Substitutions in a nanobody designed against an OmpR family regulator

The starting design is a nanobody that sets all three of its binding loops, CDR1 to CDR3, against a DNA-binding response regulator of the OmpR family from Alphaproteobacteria. Nothing here has been tested at the bench: the structures and all effects on binding are a model's predictions. Residues are numbered sequentially along each chain, not by an antibody scheme.

Target: MASNQRILLVEDDVLIGMMLADMFDALDLPEPAQATSNEEALALIAAEPLAGALVDINLGDEKGWPVADALAAKNIPFAFTSGGGDVIPPAHAHRKLITKPFRISDIEAALEEFGV

Starting design: AVQLQASGGGFVQPGGSLRLSCAASGFLFGWRTMGWFRQAPGKEREFVSAINHKDGSTYYADSVKGRFTISRDNSKNTVYLQMNSLRAEDTATYYCARKKGFTSTISTEEEDYDVWGQGTQVTVSS

Co-folded model of the target and the binder:
């Protein structure tokens, strides 16, 4: 049963992370795995069965590129989230980008692209 | 590819039983609400039953309530329809379908379903 798979949310802003988790609850989806830093996200990618991820490009003063690289290496689908104005490396240029603020429809569209 | 494959139809006498199966592939079955519809010749496709993914709650059309049972086995990515006490009016092609979106709400409207199996024929005759 794939019901133990989760979506990883990588977002350093706690209030935004809570809002995203609320959207997952409103969609009747499993509680997402949440990380606020590259380090936390990498640990979850190693430990959790993930069906996909939403990765903030800006995690405080870091970029989410290490997380994107790790997800790609495991063939885990993901989309970036951004406040705008970011330049995405060529290795990830094909990934979906969701601009903040989020709507539930943005989450649904991303999940559909992930094949869930 | 996202696919639903229904099977288990056949010929049966009135009062008999059949069990339909619908195997799903290409999506996370455990995250989706599933349903059964049927279409008799010359009639519109009609809702039969649905089962949500959240807690396994079920809903049945009045015409089949008490005779049909929908169930799911998420480990096999399969939804089932156990049909008991079959009647001539149950003769139809039965279709399994996946509900649009991820919410666990039940819908009886065929336009709320986005993936359809090819169907399996059930014929009830004496």
């Amino acid at each position: 049963m794939a019901s133990n798979q989760r979506i990883l949310l990588v977002e350093d802003d706690v209030l935004i992370g809570m809002m995203l988790a609320d959207m997952f609850d409103a969609l009747d989806l499993p509680e997402p795995a949440q990380a606020t830093s590259n380090e936390e996200a990498l640990a979850l990618i190693a430990a959790e069965p993930l069906a996909g991820a939403l990765v903030d490009i800006n995690l405080g003063d870091e970029k989410g590129w290490p997380v994107a690289d790790a997800l790609a290496a495991k063939n885990i689908p993901f989309a970036f989230t951004s406040g705008g104005g970011d330049v995405i490396p060529p290795a990830h240029a094909h990934r979906k980008l969701i601009t903040k603020p989020f709507r539930i429809s943005d989450i649904e569209a991303a999940l559909e692209e992930f094949g869930v | 590819a996202v696919q639903l494959q229904a099977s288990g139809g056949g010929f049966v006498q009135p009062g008999g039983s059949l069990r339909l199966s619908c195997a799903a592939s290409g999506f996370l079955f455990g995250w989706r609400t599933m349903g059964w519809f049927r279409q008799a010749p010359g009639k519109e496709r009609e809702f039969v039953s649905a089962i949500n993914h959240k807690d396994g709650s079920t809903y049945y059309a009045d015409s089949v309530k008490g005779r049909f049972t929908i169930s799911r086995d998420n480990s096999k990515n399969t939804v089932y329809l156990q049909m008991n006490s079959l009647r001539a009016e149950d003769t139809a092609t039965y279709y399994c379908a996946r509900k649009k979106g991820f919410t666990s709400t039940i819908s009886t409207e065929e336009e709320d379903y986005d993936v359809w199996g090819q169907g399996t024929q059930v014929t009830v005759s004496s």

In the binder's CDR1, L28 rests on target V116, W31 lies against target I7, L29, P30 and V116, and R32 hydrogen-bonds to the V116 backbone. Binder H53, K54 and S104 gather around target D28. In CDR3, F102 sits against target L29, E108, L111 and V116, T103 leans on target L27, and D114 lies near the similarly charged target E112.

The first variant changes L to S at position 28 and F to G at position 102. Both old side chains touch target V116, and the phenylalanine also meets L29, E108 and L111. The result is a large predicted loss, and the binder can no longer be placed with confidence. Removing so much nonpolar surface probably undermines the interface, though the two effects cannot be separated.

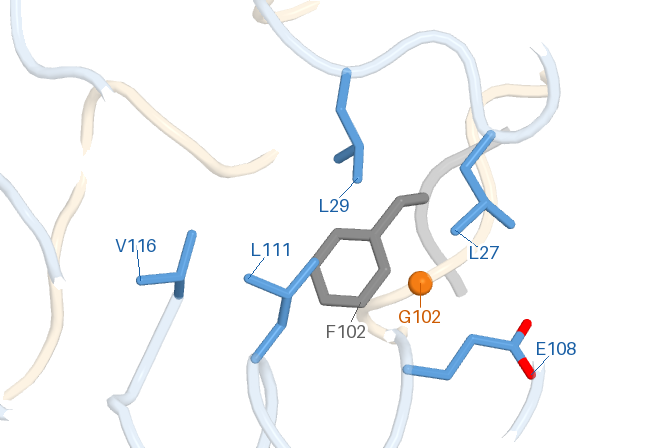
F to G at position 102 near target L29, L111 and V116, with the old side chain gray, the new residue orange and the target's residues blue. Throughout, dashed lines are the polar contacts of just the one model drawn; some don't hold up in repeat predictions, and the text doesn't count them.

Again from the start, F becomes V at position 102 and T becomes L at position 103, altering the residues on target L111 and L27, respectively. This brings a large predicted loss, with no reliable placement to inspect. Valine may be too short to replace the ring, but the leucine could also contribute.

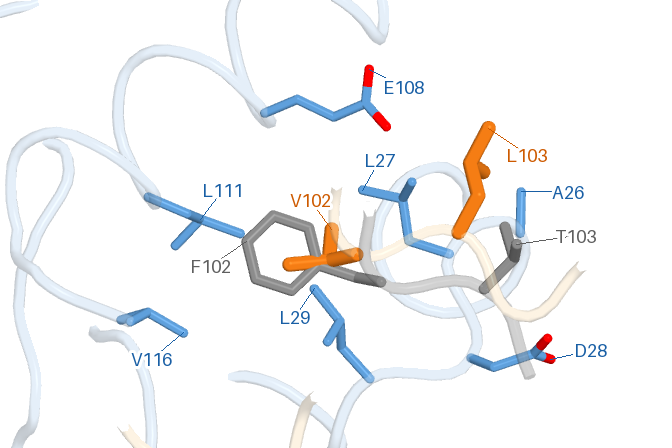
F to V at position 102 and T to L at position 103, with target L27, L29, L111 and V116.

Next come T to N at position 33 and E to A at position 111, where neither old residue consistently touches the target. The pair gives a predicted gain and becomes the running best. The new residues make no steady contact either, while binder H53 trades its hydrogen bond to the target D28 backbone for packing against that residue. The contacts do not explain the gain.

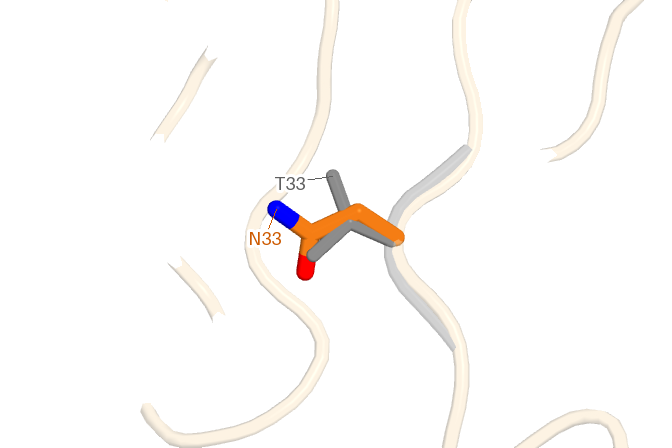
T to N at position 33, with no target residue near enough to draw.

On this background, F becomes S at position 27 and R becomes Y at position 32. The phenylalanine only grazes target G115 and V116; the arginine bonds to the V116 backbone and here also forms a salt bridge with target E112. A predicted loss follows. The serine touches target M1, the tyrosine merely brushes E112, and binder L28, W31 and F102 all leave V116. New contacts with target G115 and S3 apparently cannot make up for that shift.

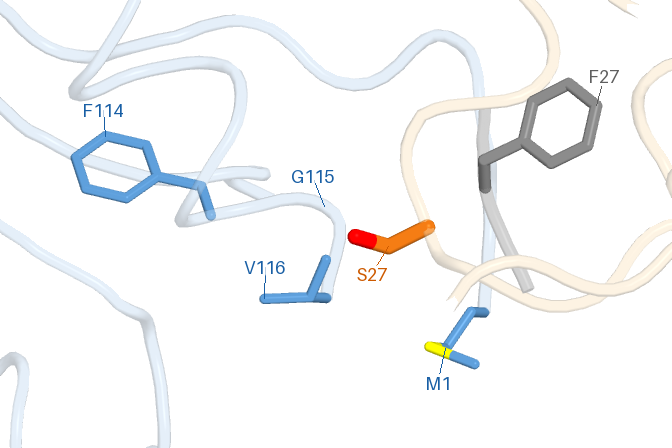
F to S at position 27, with target M1, G115 and V116.

A single substitution, L to Y at position 28, replaces the leucine on target V116. Predicted binding is essentially unchanged, so leucine stays. The tyrosine touches target Q5, A51 and V116 and hydrogen-bonds to Q5. Perhaps the cost of accommodating a large ring and taking its hydroxyl out of water cancels the added contacts.

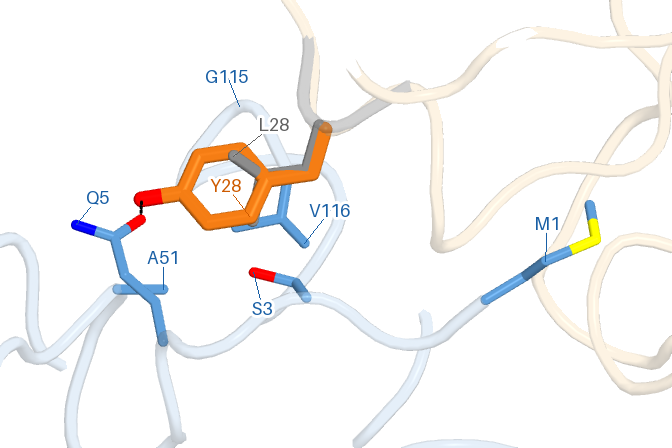
L to Y at position 28, with target Q5, A51 and V116.

Changing T to S at position 103 removes a methyl group from the residue on target L27. The outcome is a predicted loss. Serine only skims target L27 and D28, suggesting that threonine's methyl supplies useful nonpolar contact that the hydroxyl cannot.

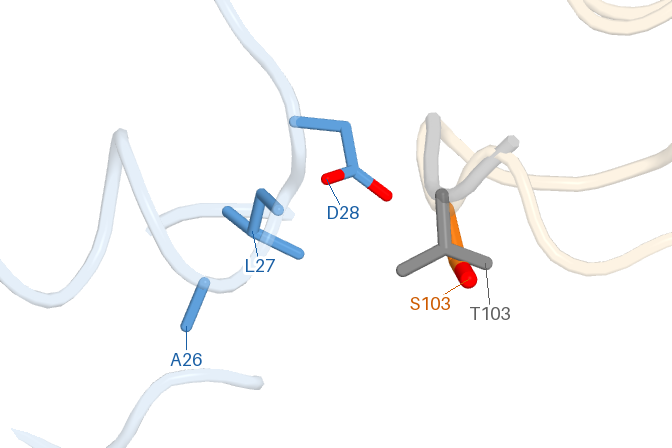
T to S at position 103, with target A26, L27 and D28.

Another variant changes L to I at position 28, reshaping the side chain on target V116 at constant size. It produces a large predicted gain and is carried forward. Isoleucine keeps V116 and adds target Q5. Tyrosine also reaches Q5 without benefit, so the likelier explanation is the fit of a compact nonpolar side chain branched close to the backbone.

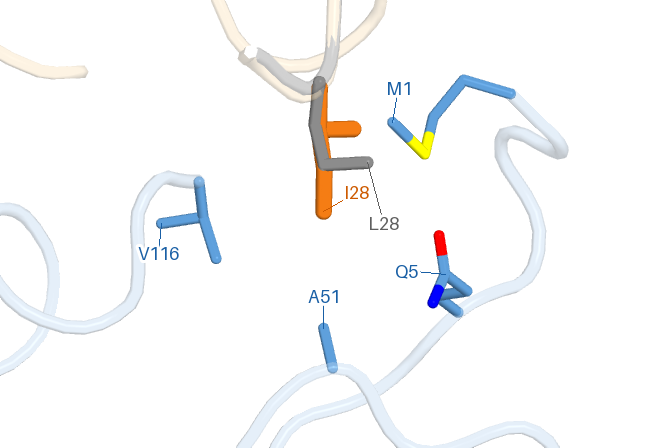
L to I at position 28, with target Q5, A51 and V116.

With binder I28 in place, T to I at position 103 alters the contact with target L27. There is no appreciable predicted change, and threonine is retained. Isoleucine still rests on L27, but binder S104 loses its side-chain hydrogen bond to target D28. Extra nonpolar surface may roughly balance that lost bond.

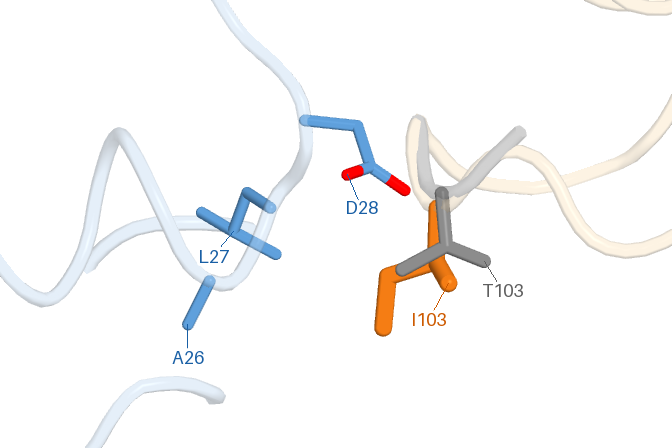
T to I at position 103, with target A26, L27 and D28.

The same threonine on target L27 is then exchanged for a ring, T to H at position 103. The model predicts a loss. Histidine keeps the L27 contact and even adds a hydrogen bond to the backbone of target A26, so contacts alone do not account for this. A polar ring may suit this leucine less well than an aliphatic group does.

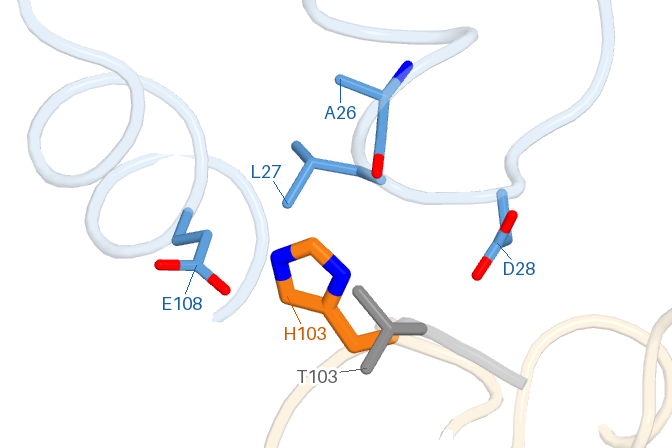
T to H at position 103, with target A26, L27, D28 and E108.

The substitution E to D at position 109 shortens an acidic binder residue that has no lasting contact with the target. Predicted binding holds level, and the running best stands. Aspartate likewise makes no steady contact and preserves the charge, which probably explains the indifference.

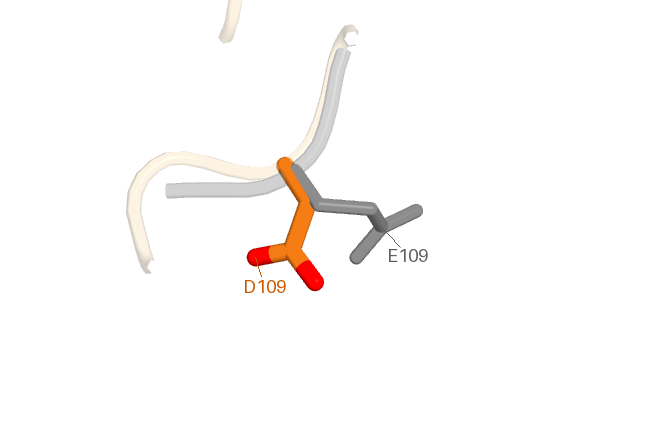
E to D at position 109, with no target residue within drawing distance.

The next variant combines I to Y at position 28 with S to R at position 104. The isoleucine touches target Q5 and V116, while the serine hydrogen-bonds to target D28 through both backbone and side chain. The predicted loss is large. Tyrosine spreads over target M1, Q5, A51 and V116 and bonds to Q5. Arginine forms a salt bridge with D28, but the serine's bonds disappear, binder K54 loses its own bridge, and binder T103 leaves target L27. Giving up isoleucine is probably costly in itself, and arginine may also compete with lysine for one carboxylate.

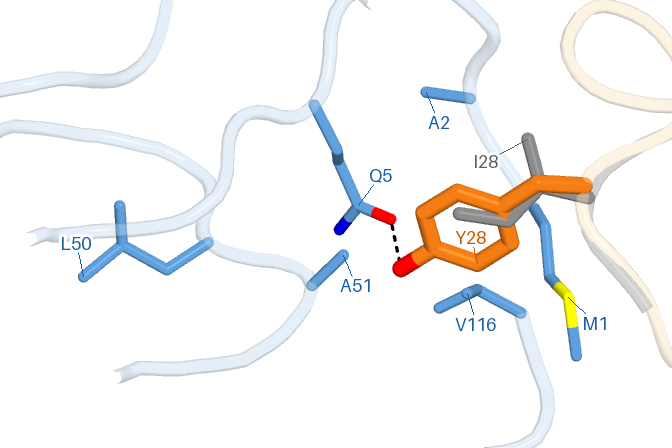
I to Y at position 28, with target M1, Q5, A51 and V116.

Now N to T at position 52 accompanies T to I at position 103. The asparagine has no steady target contact, and the old threonine lies on target L27. Together they yield a predicted gain and a new running best. Binder T52 makes no steady contact, I103 keeps L27, and S104 again loses its side-chain bond to target D28, while the backbone of binder G101 gains a hydrogen bond to target E112. Since I103 alone is neutral, T52 seems to matter, by itself or with I103, perhaps by adjusting how the loops sit.

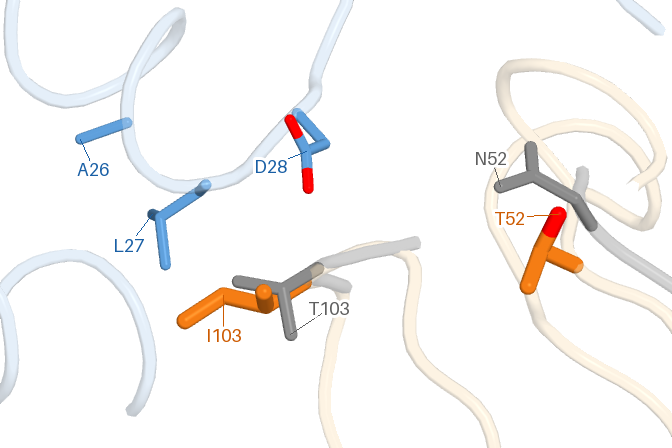
T to I at position 103 and N to T at position 52, with target A26, L27 and D28.

From there, H to S at position 53 replaces a ring lying against target D28. This registers as a predicted loss. Serine makes no lasting contact, probably because it is too short to reach.

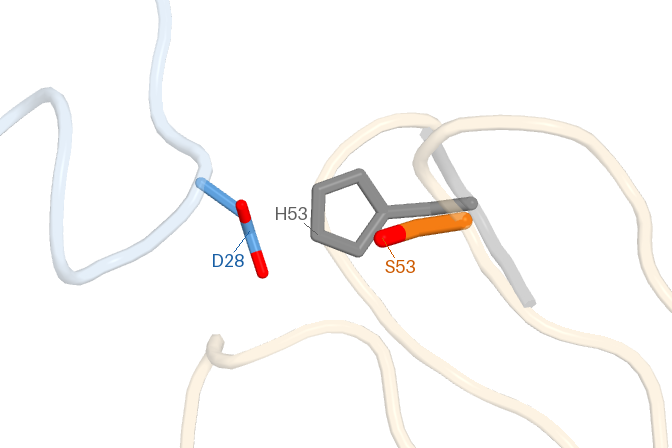
H to S at position 53, with target D28.

Another pair is K to R at position 54 and G to E at position 101. The lysine forms a salt bridge with target D28, and the glycine backbone bonds to target E112. A loss is predicted. Arginine preserves the bridge, but glutamate finds no steady partner, binder R32 loses its bridge to E112, and binder F102 leaves target E108 and E112. Repulsion between the new glutamate and this acidic helix is plausible, although neither substitution is tested alone.

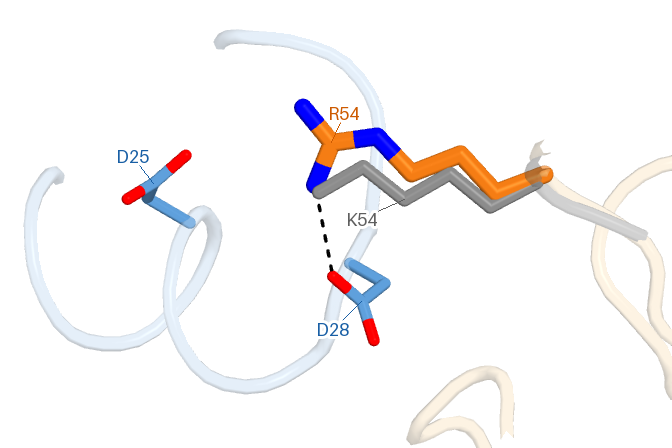
K to R at position 54, with target D25 and D28.

Changing I to T at position 28 and I to S at position 103 replaces one isoleucine on target Q5 and V116 and another on target L27. The variant shows a large predicted loss. Threonine keeps only V116, and serine just brushes target A26, L27 and D28. Reduced nonpolar packing at both sites would fit the earlier single substitutions.

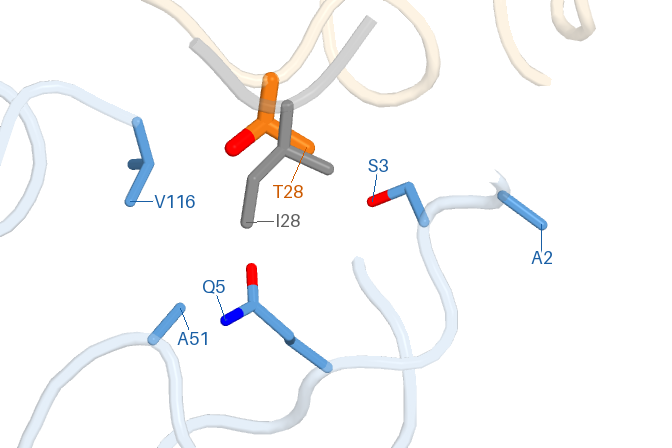
I to T at position 28, with target Q5, A51 and V116.

A further variant has W to Y at position 31 and H to R at position 53. The tryptophan covers target I7, L29, P30 and V116, and the histidine rests on target D28. A large predicted loss results. Tyrosine gives up I7 and bonds to the backbone of target Q5; arginine touches D28 and L29 and bonds to the target backbone at L27 and D28. Binder I28 picks up target A51, while binder G101 loses its bond to target E112. The new polar contacts may be poor compensation for tryptophan's broad ring, but either substitution could be responsible.

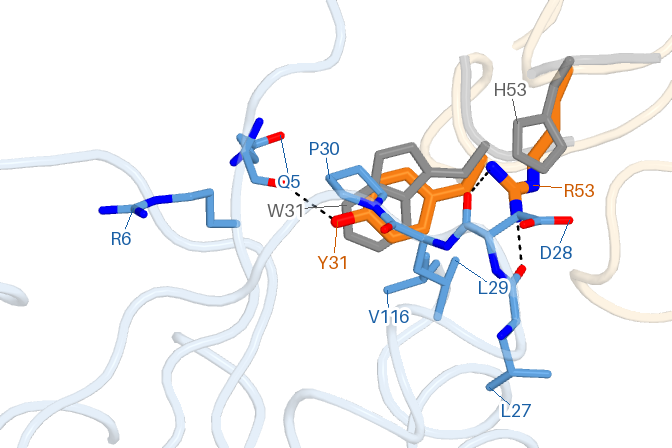
W to Y at position 31 and H to R at position 53, with target Q5, L27, D28, L29, P30 and V116.

The best design overall carries I28, N33, T52, I103 and A111. It shows a large predicted gain over the start, and its interface is modelled with confidence.

Final design: AVQLQASGGGFVQPGGSLRLSCAASGFIFGWRNMGWFRQAPGKEREFVSAITHKDGSTYYADSVKGRFTISRDNSKNTVYLQMNSLRAEDTATYYCARKKGFISTISTEEADYDVWGQGTQVTVSS

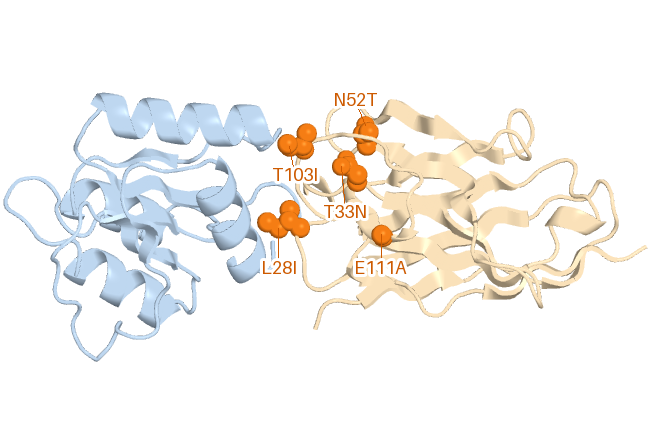
The whole final complex, with the target pale blue, the binder pale orange and side chains that differ from the start as orange spheres.

Against this target, the predictions favor nonpolar cover of the patch around its L29 and V116. Binder W31 and F102 supply large aromatic rings there, though both are only ever replaced alongside another residue. Binder position 28 does best with isoleucine, and position 103 accepts threonine or isoleucine against target L27, with serine and histidine disfavored. Around this core, the favored design meets target D28 with binder H53, K54 and S104, and target E112 with binder R32 and the G101 backbone. Binder N33, T52 and A111 are worth keeping, though their individual roles are unresolved.

The predictions argue against shrinking the side chains that pack on the target and, more tentatively, against adding an acid near target E112 or a competing positive charge at target D28. They also favor shape over added side-chain hydrogen bonds, which repeatedly appear here without any predicted gain.